A minibinder for inosine-5-monophosphate dehydrogenase

The starting design is a 68-residue minibinder that lays two helices across a mostly helical patch of inosine-5-monophosphate dehydrogenase from Alphaproteobacteria. Every structure and binding effect described here is predicted by computation, with nothing measured.

Target sequence: MTVSALLKNKDHKIITISQTKTLQDVCNILTENRIGAIIVCSSTGLVEGIISERDVVKALGQSGATILTQQVSQHMTANPISCSSFETINQIMNKMTTGRFRHMPVMDGDKLIAVISIGDIVKARMEAMEHEAKAMQEYIGS

Starting design: PPWAEMTPEQKRDDRRKPRLSEIAWDKAMEAADAFFRANGLDPTGPEHVAAVNVILDPLLQEVIEASQ

Computed backbone of the complex, before any changes:
Amino acid sequence: MTVSALLKNKDHKIITISQTKTLQDVCNILTENRIGAIIVCSSTGLVEGIISERDVVKALGQSGATILTQQVSQHMTANPISCSSFETINQIMNKMTTGRFRHMPVMDGDKLIAVISIGDIVKARMEAMEHEAKAMQEYIGS
Amino acid sequence: PPWAEMTPEQKRDDRRKPRLSEIAWDKAMEAADAFFRANGLDPTGPEHVAAVNVILDPLLQEVIEASQ
Repeated sequence: MTVSALLKNKDHKIITISQTKTLQDVCNILTENRIGAIIVCSSTGLVEGIISERDVVKALGQSGATILTQQVSQHMTANPISCSSFETINQIMNKMTTGRFRHMPVMDGDKLIAVISIGDIVKARMEAMEHEAKAMQEYIGS
Repeated sequence: PPWAEMTPEQKRDDRRKPRLSEIAWDKAMEAADAFFRANGLDPTGPEHVAAVNVILDPLLQEVIEASQ
């Protein structure tokens, strides 16, 4: 199964933020849209980073609530590892496992086309396992 | 409710349901980390990635069976 196949069944509305917005703005967008990470883009739409709810929690834990006025650029992961829509879910899961990150931009050249999470990837793997098990039961149990 | 009858807010809430899958991955990562560290092994290499994948599938199978 490829990323492109996974995205066919997902609403991939892209939500982005500027580097100069605050962590308070990040929290507002994450909660309003019920998402775990936001892609940081330039004014021309180029991907510059990614910032997650875990980044905010880490900043709060280290320095307290005053970090909410700090800029996204201070806490984002710059130049995040990305993928193309032609990569397999297993390749993506291995990248996330190796790099210990939970969200990845999907790119077509320089164009951001989606964001995928480890939850999306592992859910797709689990669904493939369930589909295979049901197909085997129908073949054997008939 | 049927997906077509859901509000945008309800559809967004439904998309958070991958959380159970993420928990399984977290558990597999923690188990592989603990095993590698207890044996003085590097938990950042391809052998660690392979271990995570081996541990993950039984955990996902438990999730599938519990949902039936």

On the binder's first helix, Glu22, Asp26 and Asp33 form salt bridges with target arginines, while Trp25 sits against target Ile118 and Val122. On the second, Leu56, Leu60, Val63 and Ile64 cover a methionine-rich surface. Each round makes one or more swaps in the working design, the best binder so far.

Round 1. Binder Leu56 rests against target Met93, Val122 and Arg125. What does the polar swap L56N do? Result: Computed binding goes down sharply. Asn56 only grazes Val122, and new contacts from binder Asp14 and Lys17 to target Lys123 do not compensate. A polar amide probably makes a poor cover for this greasy patch.

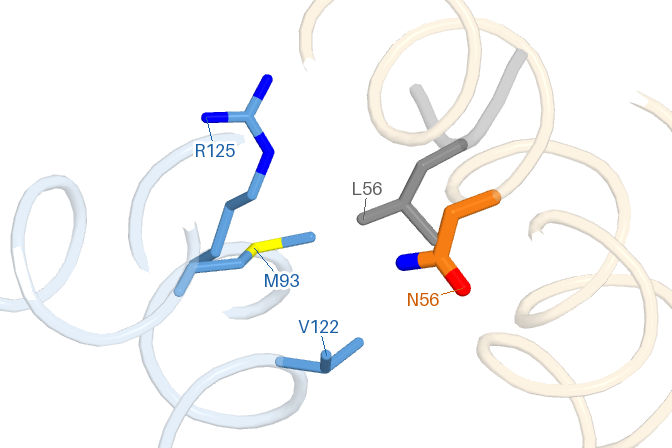
L56N beside target Met93, Val122 and Arg125, with the old side chain gray, the new one orange and target residues blue. Dashes in these pictures mark polar contacts in a single prediction; the text counts only contacts that most of the models share.

Round 2. Binder Trp25 hydrogen-bonds to target Thr97 and also touches Arg102, Ile118 and Val122. How does a smaller ring, W25Y, fare? Result: The swap is predicted to stabilize the complex and enters the working design. Tyr25 keeps the hydrogen bond and trades Arg102 for target Met93, while a few neighboring contacts shift. Tyrosine may fit this hydrophobic surface better while still offering Thr97 a polar partner.

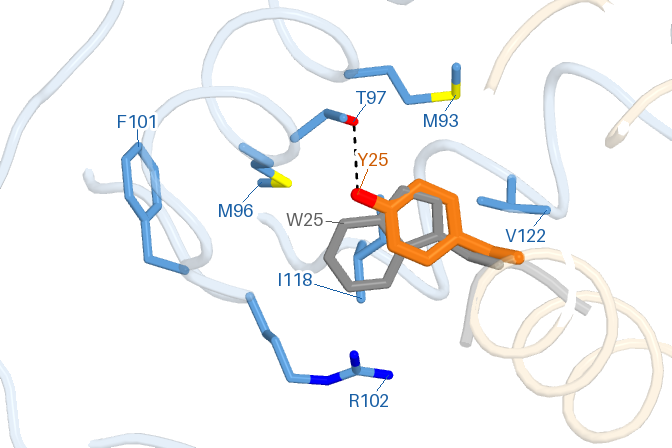
W25Y among target Met93, Thr97, Arg102, Ile118 and Val122.

Round 3. Binder Pro18, in the first helix, leans on target Lys123. What follows from P18A? Result: Computed binding holds about level, so proline stays. Ala18 touches the same lysine, and binder Asp14 comes near the like charge of target Glu127. Either small, uncharged residue seems adequate here.

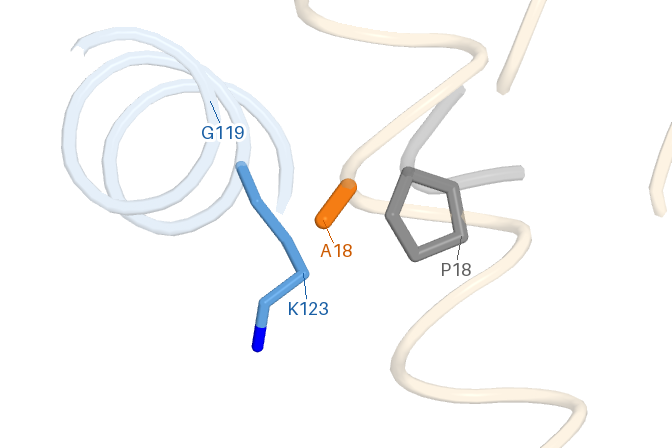
P18A beside target Gly119 and Lys123.

Round 4. Binder Leu60, in the second helix, meets target Val122, Arg125, Met126 and Met129. What happens with L60M? Result: Computed binding goes down. Met60 reaches the same partners, but binder Ser21, Glu22 and Leu56 lose their respective contacts with target Met126, Ile118 and Arg125. Leucine's compact, branched shape may let both helices settle more closely.

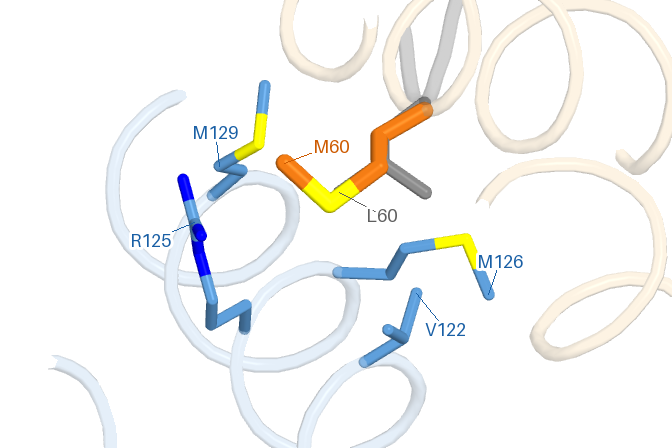
L60M among target Val122, Arg125, Met126 and Met129.

Round 5. Binder Ala4 and Asp14 have no lasting target contact, while Pro18 touches target Lys123 and Ser21 touches target Val122 and Met126. What do A4E, D14S, P18A and S21A do together? Result: Computed binding goes up, and all four are carried forward. Ser14 hydrogen-bonds to Lys123, which binder Lys17, Ala18 and Ala21 also touch. Ala21 keeps Val122, and Glu4 finds no partner. Binder Trp3 gains a backbone hydrogen bond with target Lys8, and binder Val49 meets target Thr97. A closer fit around Lys123 may explain the gain, but no single swap can be credited, and P18A alone makes little difference.

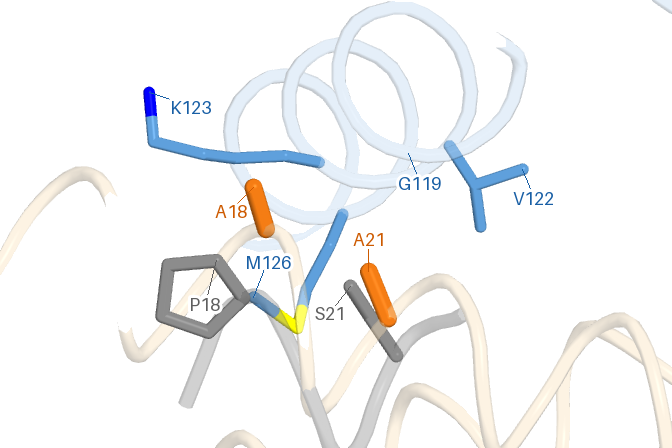
S21A and P18A beside target Gly119, Val122, Lys123 and Met126.

Round 6. Binder Lys17 and Ala21 touch target Lys123, Ala21 also meets target Val122, Asp33 pairs with target Arg100, and Val63 lies on target Met126. How do K17R, A21S, D33W and V63K fare? Result: They are predicted to destabilize the complex greatly. The binder cannot be placed reliably, so its new contacts are unknown. Removing a salt bridge and putting a charge beside methionine are plausible costs.

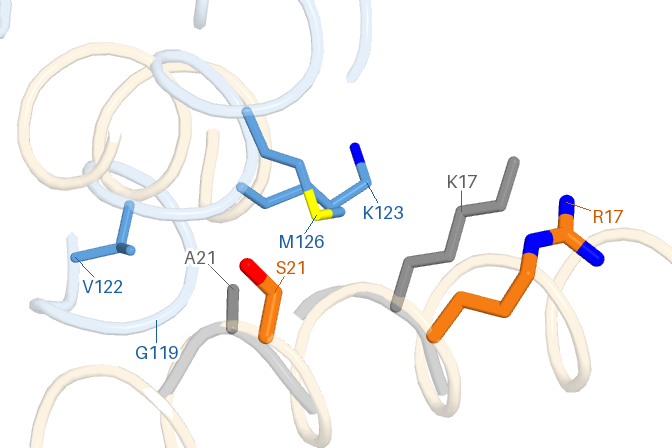
K17R and A21S overlaid on the working design's pose, near target Val122, Lys123 and Met126.

Round 7. In the binder's opening loop, Pro2 brushes target Lys8 and Asn9, and Trp3 lies along target Lys8 through Asp11. Binder Asp57 pairs with target Arg125, and Ile64 covers target Met126, Met129 and Glu130. What comes of P2S, W3E, D57L and I64F? Result: Computed binding goes down. Both loop positions let go, Leu57 only skims Arg125 and Met129, and Phe64 keeps just Glu130. Binder Leu56 and Leu60 also lose Arg125. The cost could come from the loop, the second helix or both.

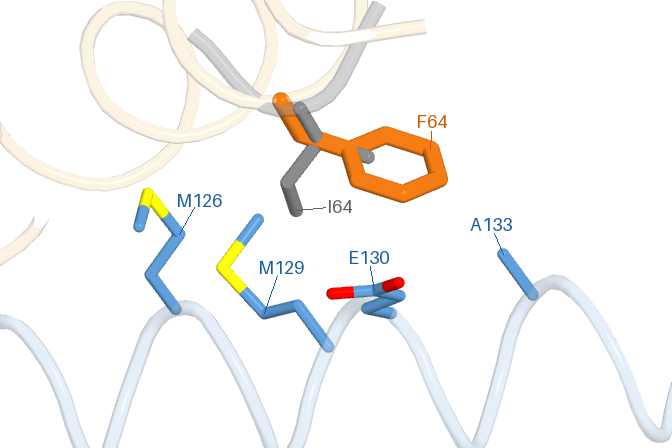
I64F beside target Met126, Met129, Glu130 and Ala133.

Round 8. Binder Ser14 hydrogen-bonds to target Lys123, Asp33 pairs with target Arg100, and Leu60 and Ile64 share target Met126 and Met129. What do S14Y, D33E, L60W and I64H change? Result: Computed binding goes down steeply. Glu33 keeps the salt bridge, and Tyr14 and Trp60 hydrogen-bond to target Asp120 and Glu130, respectively. However, Trp60 retains only Met126 of leucine's partners, and His64 has no lasting contact. The new polar links apparently cannot replace the lost hydrophobic packing.

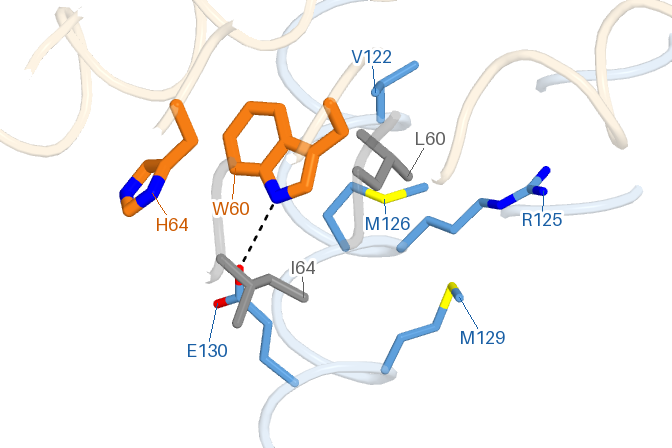
L60W and I64H among target Val122, Arg125, Met126, Met129 and Glu130.

Round 9. Binder Asp26, in the first helix, forms a salt bridge with target Arg102. What does lengthening it with D26E do? Result: Predicted stability is about the same, and aspartate stays. Glu26 keeps the bridge while binder Glu22 loses its own, suggesting that the two acids compete for the arginine.

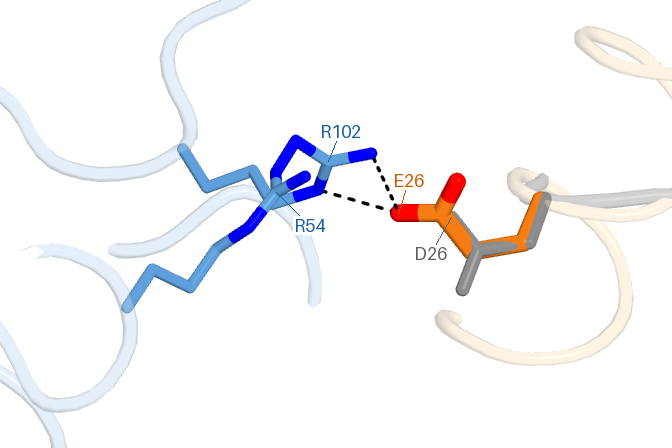
D26E beside target Arg54 and Arg102.

Round 10. Binder Ala18 sits against target Lys123. How does an acid, A18D, fare there? Result: The swap is predicted to destabilize the complex. Asp18 touches the lysine without forming a salt bridge, and binder Trp3 loses its backbone bond to target Lys8. An unpaired charge may be costly here, particularly with target Asp120 nearby.

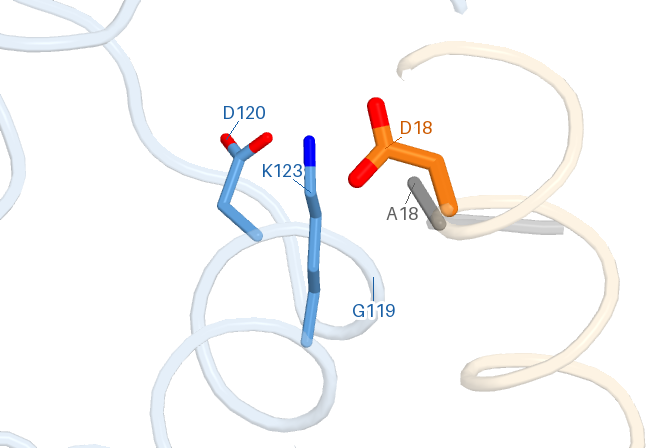
A18D beside target Gly119, Asp120 and Lys123.

Round 11. Binder Asn53, in the second helix, hydrogen-bonds to target Asn94 and Arg125. What is the effect of N53E? Result: Computed binding hardly moves, so asparagine remains. Glu53 gives up those bonds and rests on target Met93, while binder Tyr25 loses Met93 and binder Leu56 loses Arg125. The hydrogen bonds may bring little net benefit, since water can also satisfy these groups.

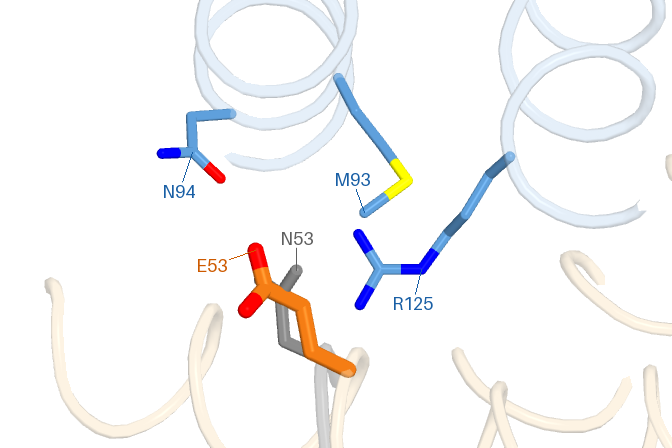
N53E beside target Met93, Asn94 and Arg125.

Round 12. What if the same Asn53, bonded to target Asn94 and Arg125, becomes aromatic through N53F? Result: Predicted stability is again essentially unchanged, and the swap is not kept. Phe53 lies on target Met93, with the same losses at binder Tyr25 and Leu56. Similar outcomes for an amide, an acid and a ring suggest a tolerant position.

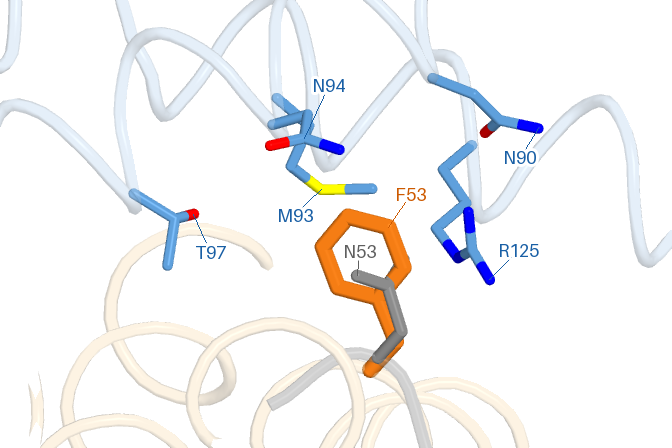
N53F among target Asn90, Met93, Asn94, Thr97 and Arg125.

Round 13. Binder Ala18 and Ala21 adjoin target Lys123, the backbone of loop residue Pro43 bonds to target Arg100, and Ile64 covers target Met126, Met129 and Glu130. What follows from A18S, A21K, P43S and I64V? Result: A large destabilization is predicted. Ser18 loses Lys123 and Val64 loses Met129, although Ser43 keeps the backbone bond. Lys21 touches target Val122, Lys123 and Met126, where a long, positive side chain may be unwelcome, but its share of the loss is unknown.

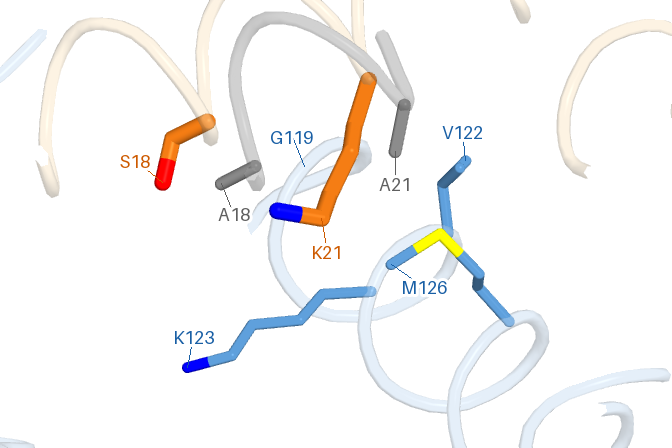
A21K and A18S beside target Gly119, Val122, Lys123 and Met126.

Round 14. Binder Ala21, Tyr25 and Leu60 all touch target Val122, while Tyr25 bonds to target Thr97 and Glu22 pairs with target Arg102. How do A21V, E22D, Y25F and L60F fare? Result: Computed binding goes down a long way, and no dependable arrangement of the complex emerges. Each swap stays within a chemical family, yet together they add bulk, shorten an acid and remove a hydroxyl. Any of these could matter.

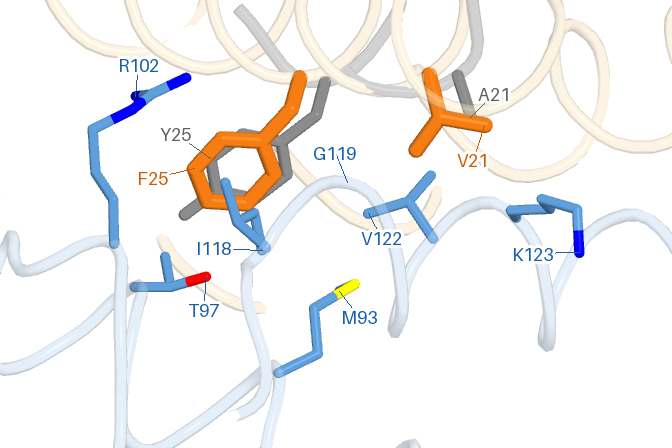
Y25F and A21V overlaid on the working design's pose, near target Met93, Thr97, Ile118 and Val122.

Round 15. Binder Pro2 and Trp3 lie by target Lys8 and Asn9, Ala21 meets target Val122 and Lys123, and Asn53 bonds to target Asn94 and Arg125. What do P2A, W3L, A21V and N53Q do? Result: The set is predicted to destabilize the complex. Both loop positions disengage, Val21 adds target Met126, and Gln53 keeps only Asn94. Binder Lys17 and Ala18 leave Lys123, and Tyr25 leaves target Met93. Losing tryptophan's broad surface and crowding the first helix may both contribute.

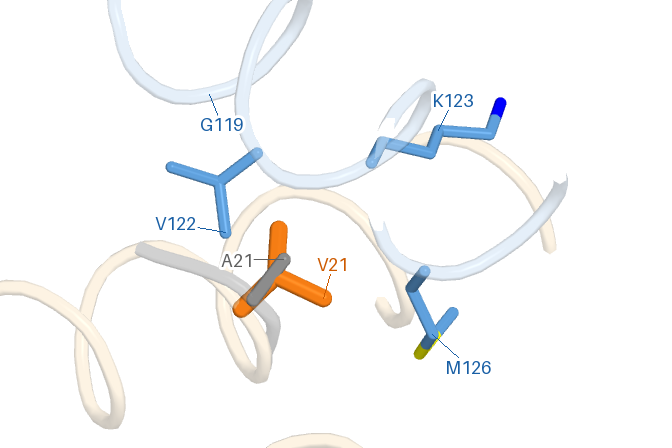
A21V beside target Gly119, Val122, Lys123 and Met126.

Round 16. Binder Ala18 and Ala21 touch target Lys123, Glu22 pairs with target Arg102, and Tyr25 covers target Met93, Ile118 and Val122. What happens with A18V, A21I, E22K and Y25K? Result: Computed binding goes down drastically, and the binder's placement is too uncertain to read contacts from. Likely problems include a positive charge facing Arg102 and another replacing the ring on a hydrophobic patch.

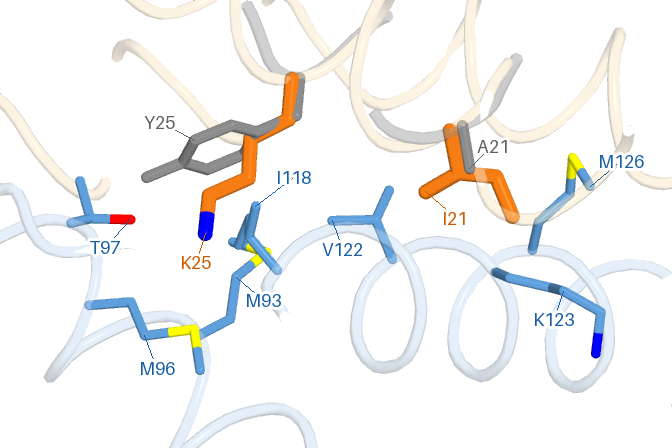
Y25K and A21I overlaid on the working design's pose, near target Met93, Thr97, Ile118 and Val122.

Round 17. Binder Trp3 lies along target Lys8 through Asp11, Ala21 and Tyr25 share target Val122, and Tyr25 and Val52 share target Thr97. What comes of W3F, A21P, Y25A and V52Y? Result: The complex is predicted to be far less stable. Phe3 leaves its site, Ala25 scarcely reaches target Ile118 and Val122, and binder positions 14, 17, 18 and 21 lose target Lys123. Tyr52 adds target Met93. Removing the ring at 25 probably leaves a gap, and proline may distort the helix.

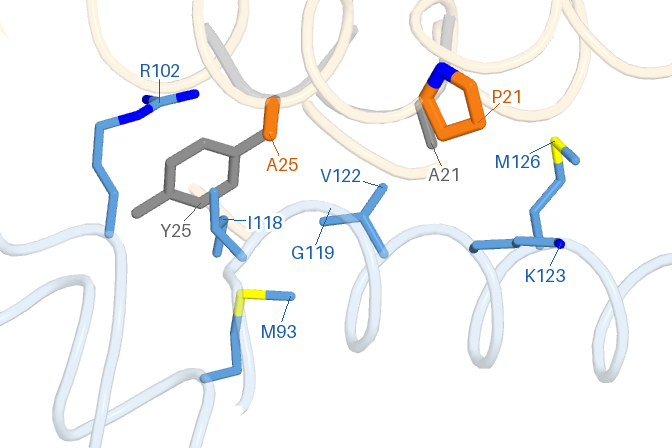
Y25A and A21P among target Met93, Ile118, Val122, Lys123 and Met126.

Round 18. Binder Pro1, at the tip of the chain, just brushes target Asn9. What does P1I do? Result: Computed binding stays about where it is, and proline is retained. Ile1 only skims target Lys8 and Asn9, probably too lightly for the side chain to matter.

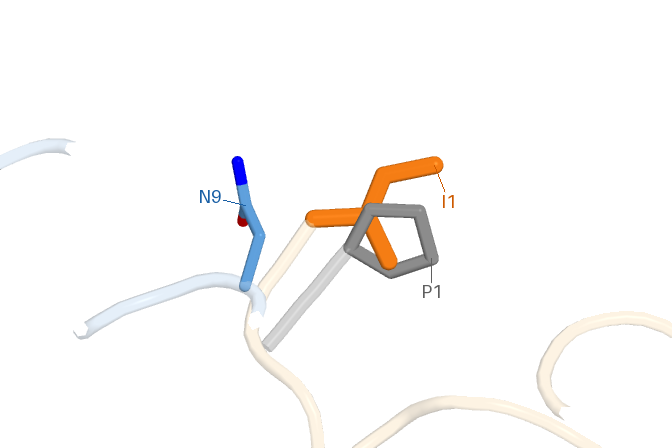
P1I beside target Asn9.

The best design overall is the one from round 5, carrying A4E, D14S, P18A, S21A and W25Y. Its computed binding is far above that of the starting design, and its interface is predicted with confidence.

Final design: PPWEEMTPEQKRDSRRKARLAEIAYDKAMEAADAFFRANGLDPTGPEHVAAVNVILDPLLQEVIEASQ

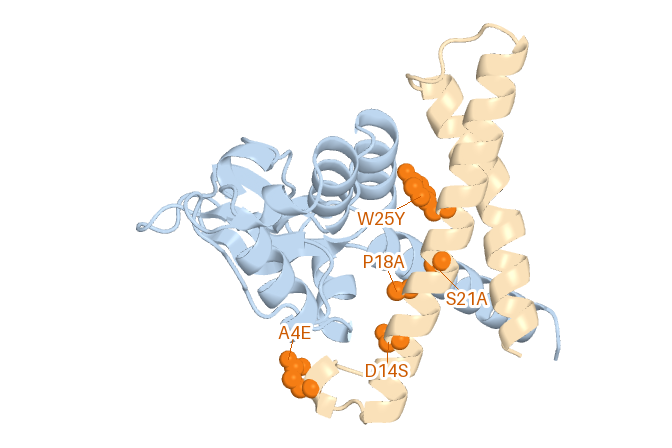
The whole final complex, with the target pale blue, the binder pale orange and side chains that differ from the start as orange spheres.

What does this target want from a binder? The predictions favor a closely fitted hydrophobic center over target Met93, Ile118, Val122, Met126 and Met129. Single swaps give the clearest evidence: tyrosine, still bonded to target Thr97, is preferred to tryptophan at binder position 25, leucine to asparagine at 56, and leucine to methionine at 60. Combined swaps suggest, less firmly, keeping binder Ile64 on the methionines, Trp3 along target Lys8 through Asp11, and small residues at 14, 18 and 21 around target Lys123.

Around that center, the favored design pairs binder Glu22 and Asp26 with target Arg102, Asp33 with target Arg100, and Asp57 with target Arg125. Binder positions 1, 26 and 53 tolerate the single swaps tried. The predictions disfavor a small polar residue at 56 and an acid at 18, along with combinations that put bulk at 21 or 60 or remove the ring at 25.